User: A lysine on one loop of the target, a fibronectin type-III domain of the human leukemia inhibitory factor receptor, is surrounded by side chains from this nanobody. How do replacements in the nanobody fare?

Target: GPDTWREWSSDGKNLIIYWKPLPINEANGKILSYNVSCSSDEETQSLSEIPDPQHKAEIRLDKNDYIISVVAKNSVGSSPPSKIASMEIPND

Starting nanobody: EVQLLESGGGEVQPGGSLRLSCAASGFTSRIKMMSWYRQAPGKQREWVSTIFKDGRTYYAESVKGRFTISRDNAKNTLYLQMSSLRAEDTAVYYCAALIARPGRRYDSGDDDYDYWGQGTLVTVKP

Model: All structures and outcomes here are computed predictions, with no laboratory measurement behind them. Numbering runs sequentially along each chain, making that lysine the target's K83. Each mutant is compared with the working design, the best so far.

User: The binder's D110, in CDR3, lies against target P80 and hydrogen-bonds to G1's backbone and, through its own backbone, to K83. What does D110I do?

Model: It ranks far worse, with no reliable bound arrangement. Isoleucine's side chain cannot hydrogen-bond, which probably costs the loop a polar anchor.

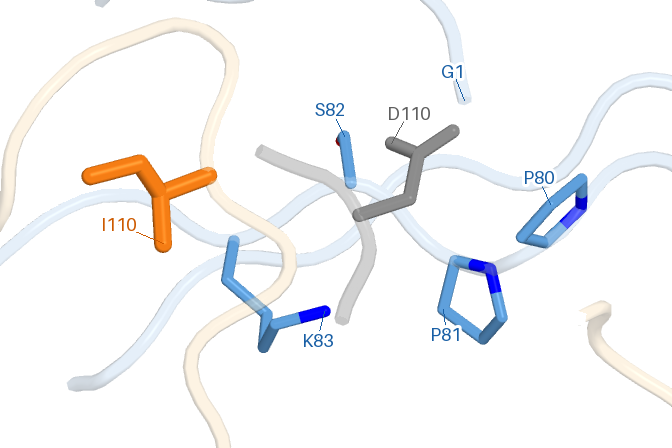
D110I by target G1, P80 and K83, with the old side chain gray, the new one orange and target residues blue. These views use one predicted model apiece and draw its polar contacts as dashes; a bond that most other predictions lack is treated as absent in the text.

User: Next door, D111 only grazes target K83. What about D111W?

Model: The predicted effect is strongly negative, and the pose becomes uncertain. So slight a contact explains little, though tryptophan's bulk or the lost charge may disturb CDR3.

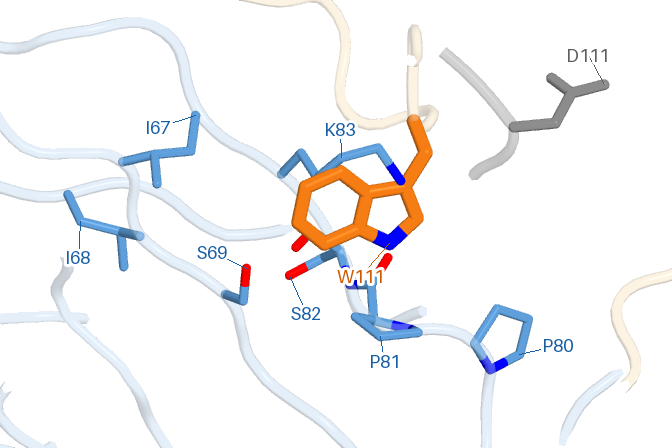
D111W near target I67, P81 and K83.

User: And Y58T? This CDR2 tyrosine hydrogen-bonds to target N35 and rests against N35, V71 and S78.

Model: That mutant is expected to be a much weaker binder and cannot be placed with confidence. Threonine keeps a hydroxyl but is probably too short to span that patch.

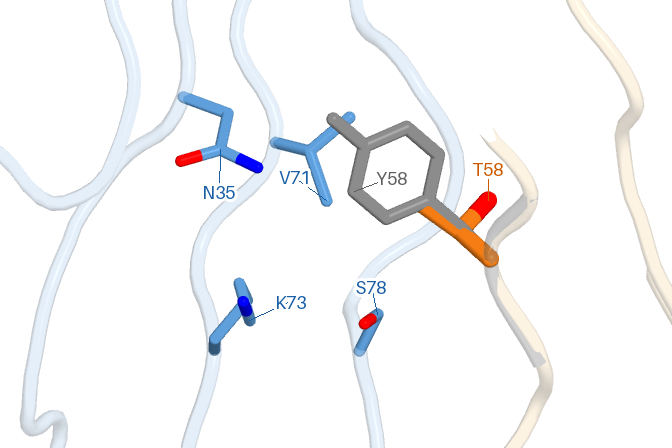
Y58T with target N35, V71 and S78.

User: M33F changes a CDR1 methionine that leans on target K83. How does it fare?

Model: It is expected to hurt badly, leaving no dependable pose. A rigid ring may not fit where flexible methionine does.

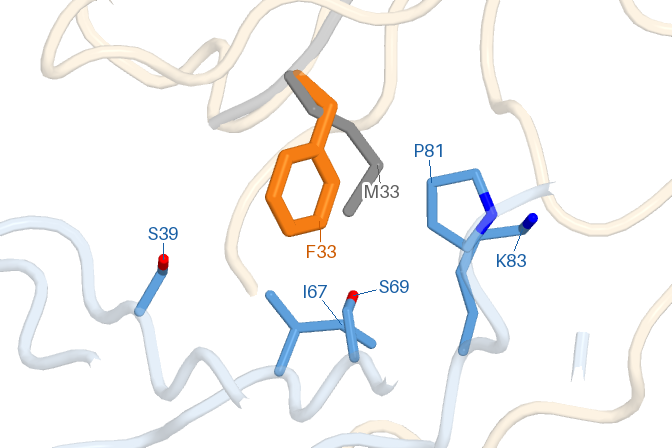
M33F beside target I67, P81 and K83.

User: What of K53S, where the CDR2 lysine just brushes target D41 and T44?

Model: It ranks far worse, and its placement is unresolved. The light contacts don't explain this, but a positive charge near the acidic D41 may matter.

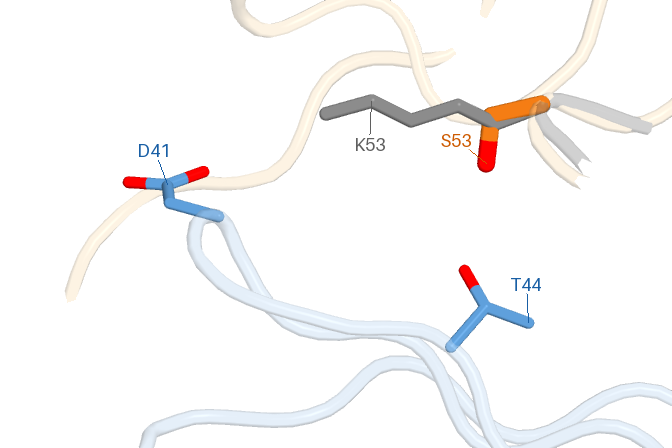
K53S near target D41 and T44.

User: Also in CDR2, F52 covers target S37, S69 and P81. What happens with F52H?

Model: A much weaker binder is expected, without a trustworthy pose. The smaller, more polar histidine probably covers this surface less well.

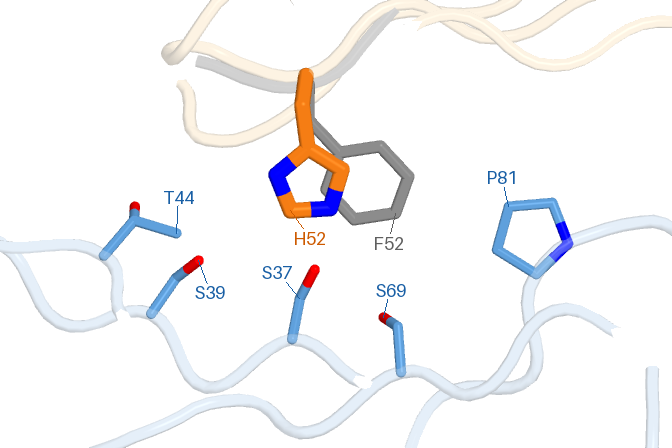
F52H with target S37, S69 and P81.

User: In CDR3, Y106 sits against target I67 and K83. How about Y106Q?

Model: This ranks better and becomes the working design. Q106 only skims target T4, K83 and I84, while binder K32 gains packing against target D41. Perhaps the bulky ring keeps the loop from settling well.

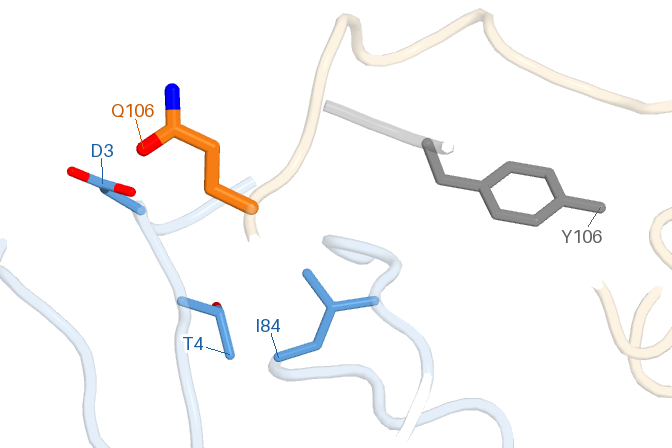
Y106Q near target D3, T4 and I84.

User: What does A100L do to a CDR3 alanine that touches target I67?

Model: It is expected to help, and is carried forward with Y106Q. L100 reaches target S40, D41, D65, Y66 and I67, probably filling space that alanine leaves empty. Binder K32 trades packing at target S40 and D41 for a hydrogen bond to S40's backbone. Binder D107 gains contact with target I84, while binder F52 loses target S37.

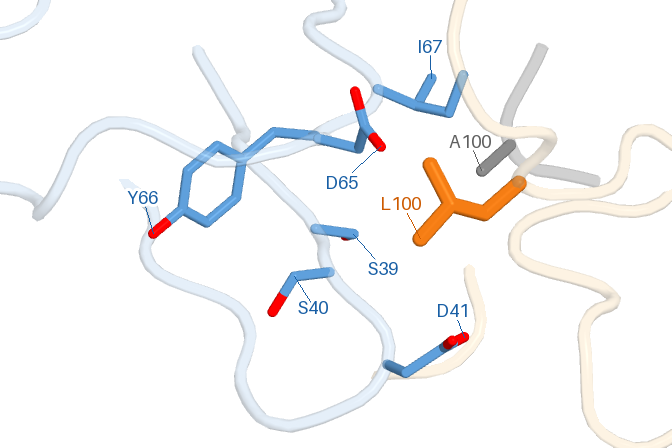
A100L among target S40, D41, D65, Y66 and I67.

User: And G109E, at a CDR3 glycine in glancing contact with target K83?

Model: The ranking is essentially unchanged, so glycine stays. Glutamate likewise hardly meets K83, apparently forming no salt bridge, and binder D107 loses its packing against target I84.

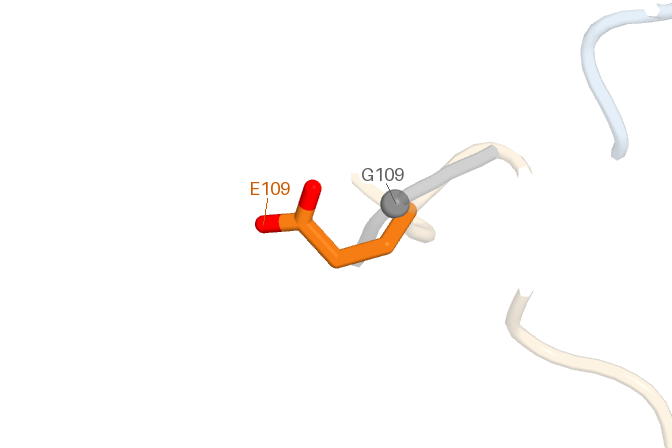
G109E, with no target residue close enough to draw.

User: What about M33S, Y58T and I99V together? On the target, the methionine meets K83, the tyrosine N35, V71 and S78, and the CDR3 isoleucine grazes I67.

Model: The combination ranks far worse and has no settled pose. Y58T, already unfavorable alone, could be sufficient, so the other two cannot be judged.

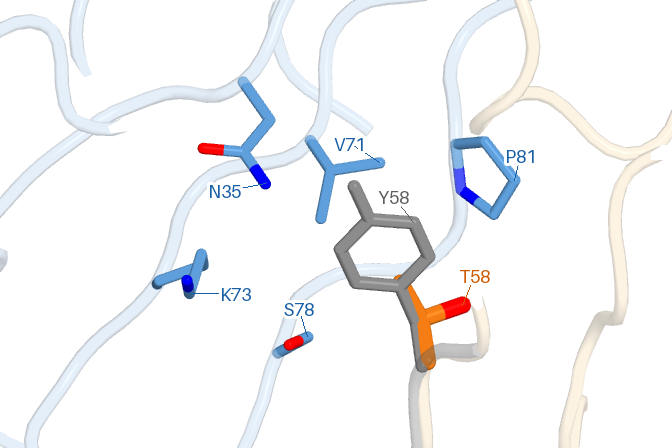
Y58T beside target N35, V71, S78 and P81.

User: Another mutant combines D54P in CDR2 with D112R and Y113F in CDR3. The aspartates lightly touch target T44 and K83 respectively, and the tyrosine lies against K83. What is predicted?

Model: A large negative effect, with the binder's position uncertain. Backbone strain from proline, a positive charge near K83 or the missing hydroxyl could each contribute.

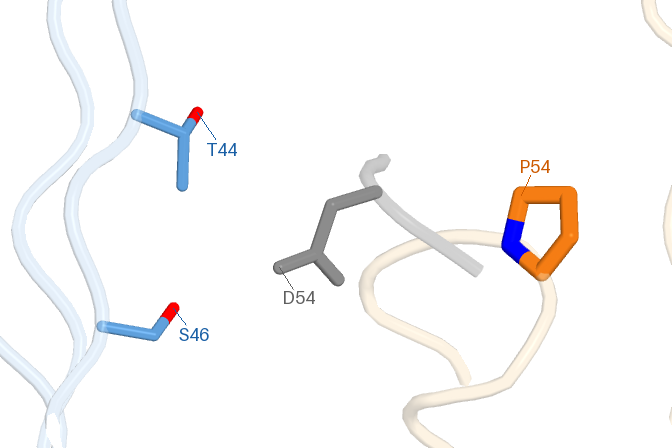
D54P near target T44 and S46.

User: CDR3's D107 hydrogen-bonds to the backbone of target K83 and presses against K83 and I84. How does D107V compare?

Model: It is expected to hurt greatly, and no reliable complex emerges. Valine's side chain cannot make that hydrogen bond, which may hold the loop in place.

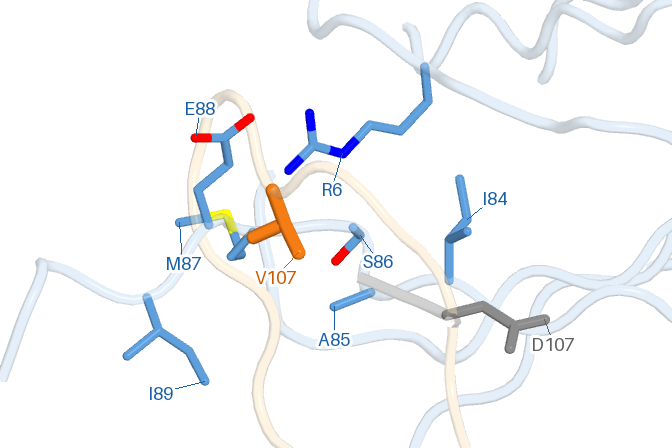
D107V with target R6, I84 and A85.

User: And Y113Q, replacing the binder's ring against target K83?

Model: This mutant is expected to be a far weaker binder, with no clear pose. A ring offers lysine's long side chain a broad face that glutamine probably cannot match.

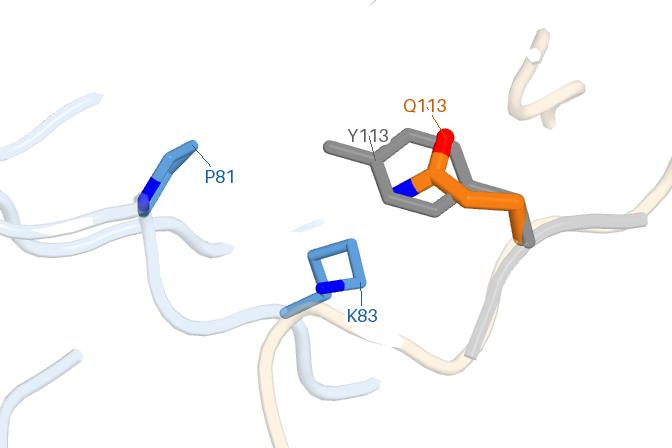
Y113Q beside target P81 and K83.

User: R105E reverses a CDR3 charge that only skims target A85 and I89. What follows?

Model: It ranks worse. E105 still brushes A85, but binder R30 loses its salt bridge to target D41, and binder D107 its packing against target I84. The effect may be indirect, through a shift in how the nanobody sits.

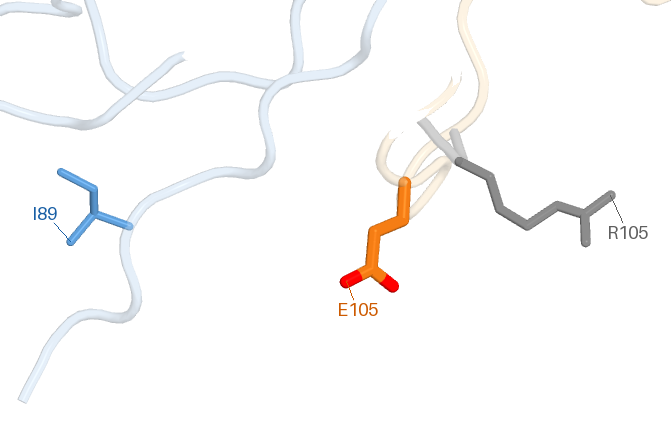
R105E near target I89.

User: How about Y59N, P102N and Q106I? CDR2's Y59 pairs backbone to backbone with target S78. In CDR3, P102 grazes target D65, and Q106 target K83 and I84.

Model: Together they are expected to hurt severely, and the docking is unclear. The backbone bond needs no particular side chain, so altered loop shapes are plausible, but no single replacement can be blamed.

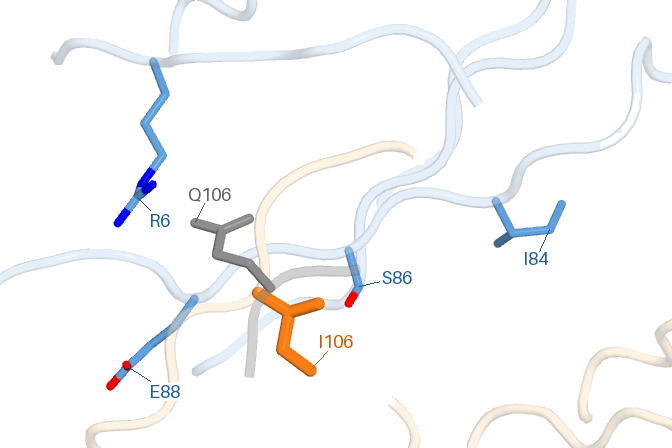
Q106I with target R6, I84, S86 and E88.

User: What about P102Y alone, at that proline on the edge of target D65?

Model: It ranks far worse. Tyrosine also scarcely reaches D65, and binder R105 takes over from R104 against target A85. These small changes don't explain the drop, though proline's rigidity may support CDR3.

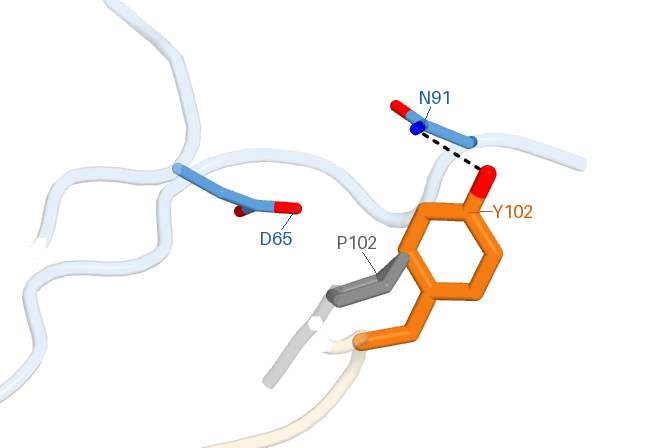
P102Y near target D65 and N91.

User: And K32Q, K53R and T57S together? CDR1's K32 touches target S39, hydrogen-bonds to S40's backbone and forms a salt bridge with D41. Neither CDR2 residue now has a steady contact.

Model: The predicted effect is positive, and all three enter the working design. Q32 hydrogen-bonds to target S39, D41 and S40's backbone. R53 lies against D41 and bonds to its backbone, while S57 still lacks a steady contact. Binder F52 and R56 gain packing against target S37 and S46 respectively, while binder L100 and D107 lose it at target D41 and I84. The richer hydrogen bonding is a likely reason, although no replacement is isolated.

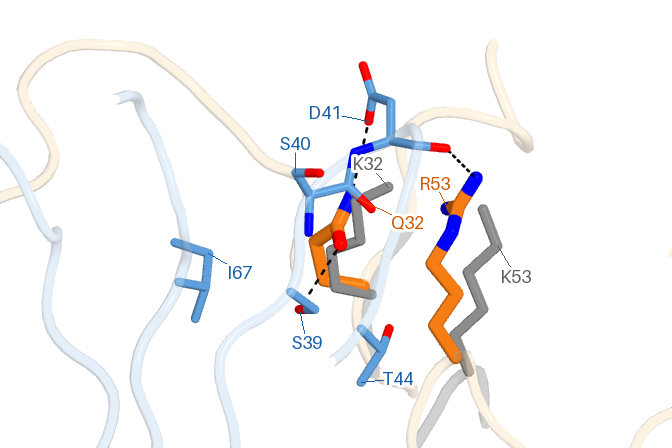
K32Q and K53R with target S39, S40, D41 and T44.

User: The binder's L100 now nestles against target S40, D65, Y66 and I67. What does L100Y do?

Model: A weaker binder is expected. Tyrosine reaches target D41 and hydrogen-bonds to D65's backbone but gives up Y66, and binder Q32, F52 and D54 each lose some packing. The site seems to have room for leucine, whereas a ring may displace the neighboring loops.

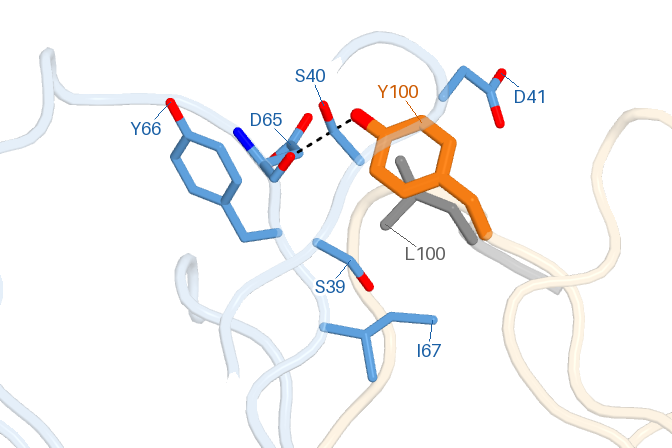
L100Y among target S40, D41, D65, Y66 and I67.

User: How does R105E fare in this working design, where the arginine still brushes target A85 and I89?

Model: Again the predicted effect is negative. E105 settles against target M87, but binder R56 loses a hydrogen bond to target S48. The local contacts offer little explanation; extra negative charge may suit this acidic target poorly.

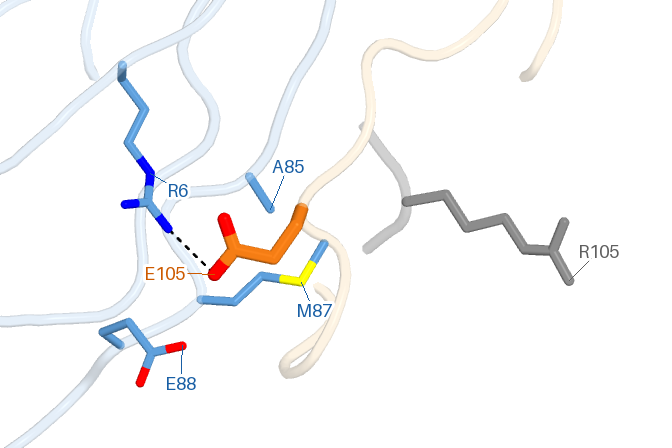
R105E near target A85, M87 and E88.

User: Which design ranks best overall?

Model: The one carrying K32Q, K53R, T57S, A100L and Y106Q, which ranks far better than the start and has a confidently predicted interface.

Its sequence: EVQLLESGGGEVQPGGSLRLSCAASGFTSRIQMMSWYRQAPGKQREWVSTIFRDGRSYYAESVKGRFTISRDNAKNTLYLQMSSLRAEDTAVYYCAALILRPGRRQDSGDDDYDYWGQGTLVTVKP

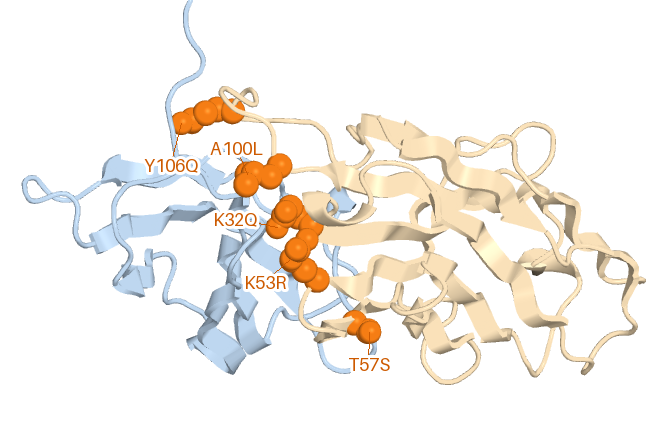
The whole final complex, with the target pale blue, the binder pale orange and side chains that differ from the start as orange spheres.

User: What does this target want from a binder?

Model: Around target K83, the predictions favor flexible M33 and aromatic Y113 on the binder, with aspartates at 107, 110 and 111. Across target N35, S37, S69, V71 and P81, they favor the binder's aromatic F52 and Y58. Binder W47 covers target S78 through P81, though no mutant tests it, and Y59 adds a backbone bond there.

By target Y66 and I67, binder position 100 does best with a medium hydrophobic side chain, leucine outranking alanine and tyrosine. Along target S39 to D41, the binder's hydrogen-bond donors Q32 and R53 are favored as part of a group. At binder position 106, glutamine outranks tyrosine despite touching less.

The predictions argue against hydrophobic replacements for those aspartates, loss of the binder's rings at 58 or 113, histidine at 52, serine at 53, glutamate at 105, and aromatic bulk at 33, 100 or 102. Even binder residues that hardly meet the target, such as P102 and D111, can be costly to replace.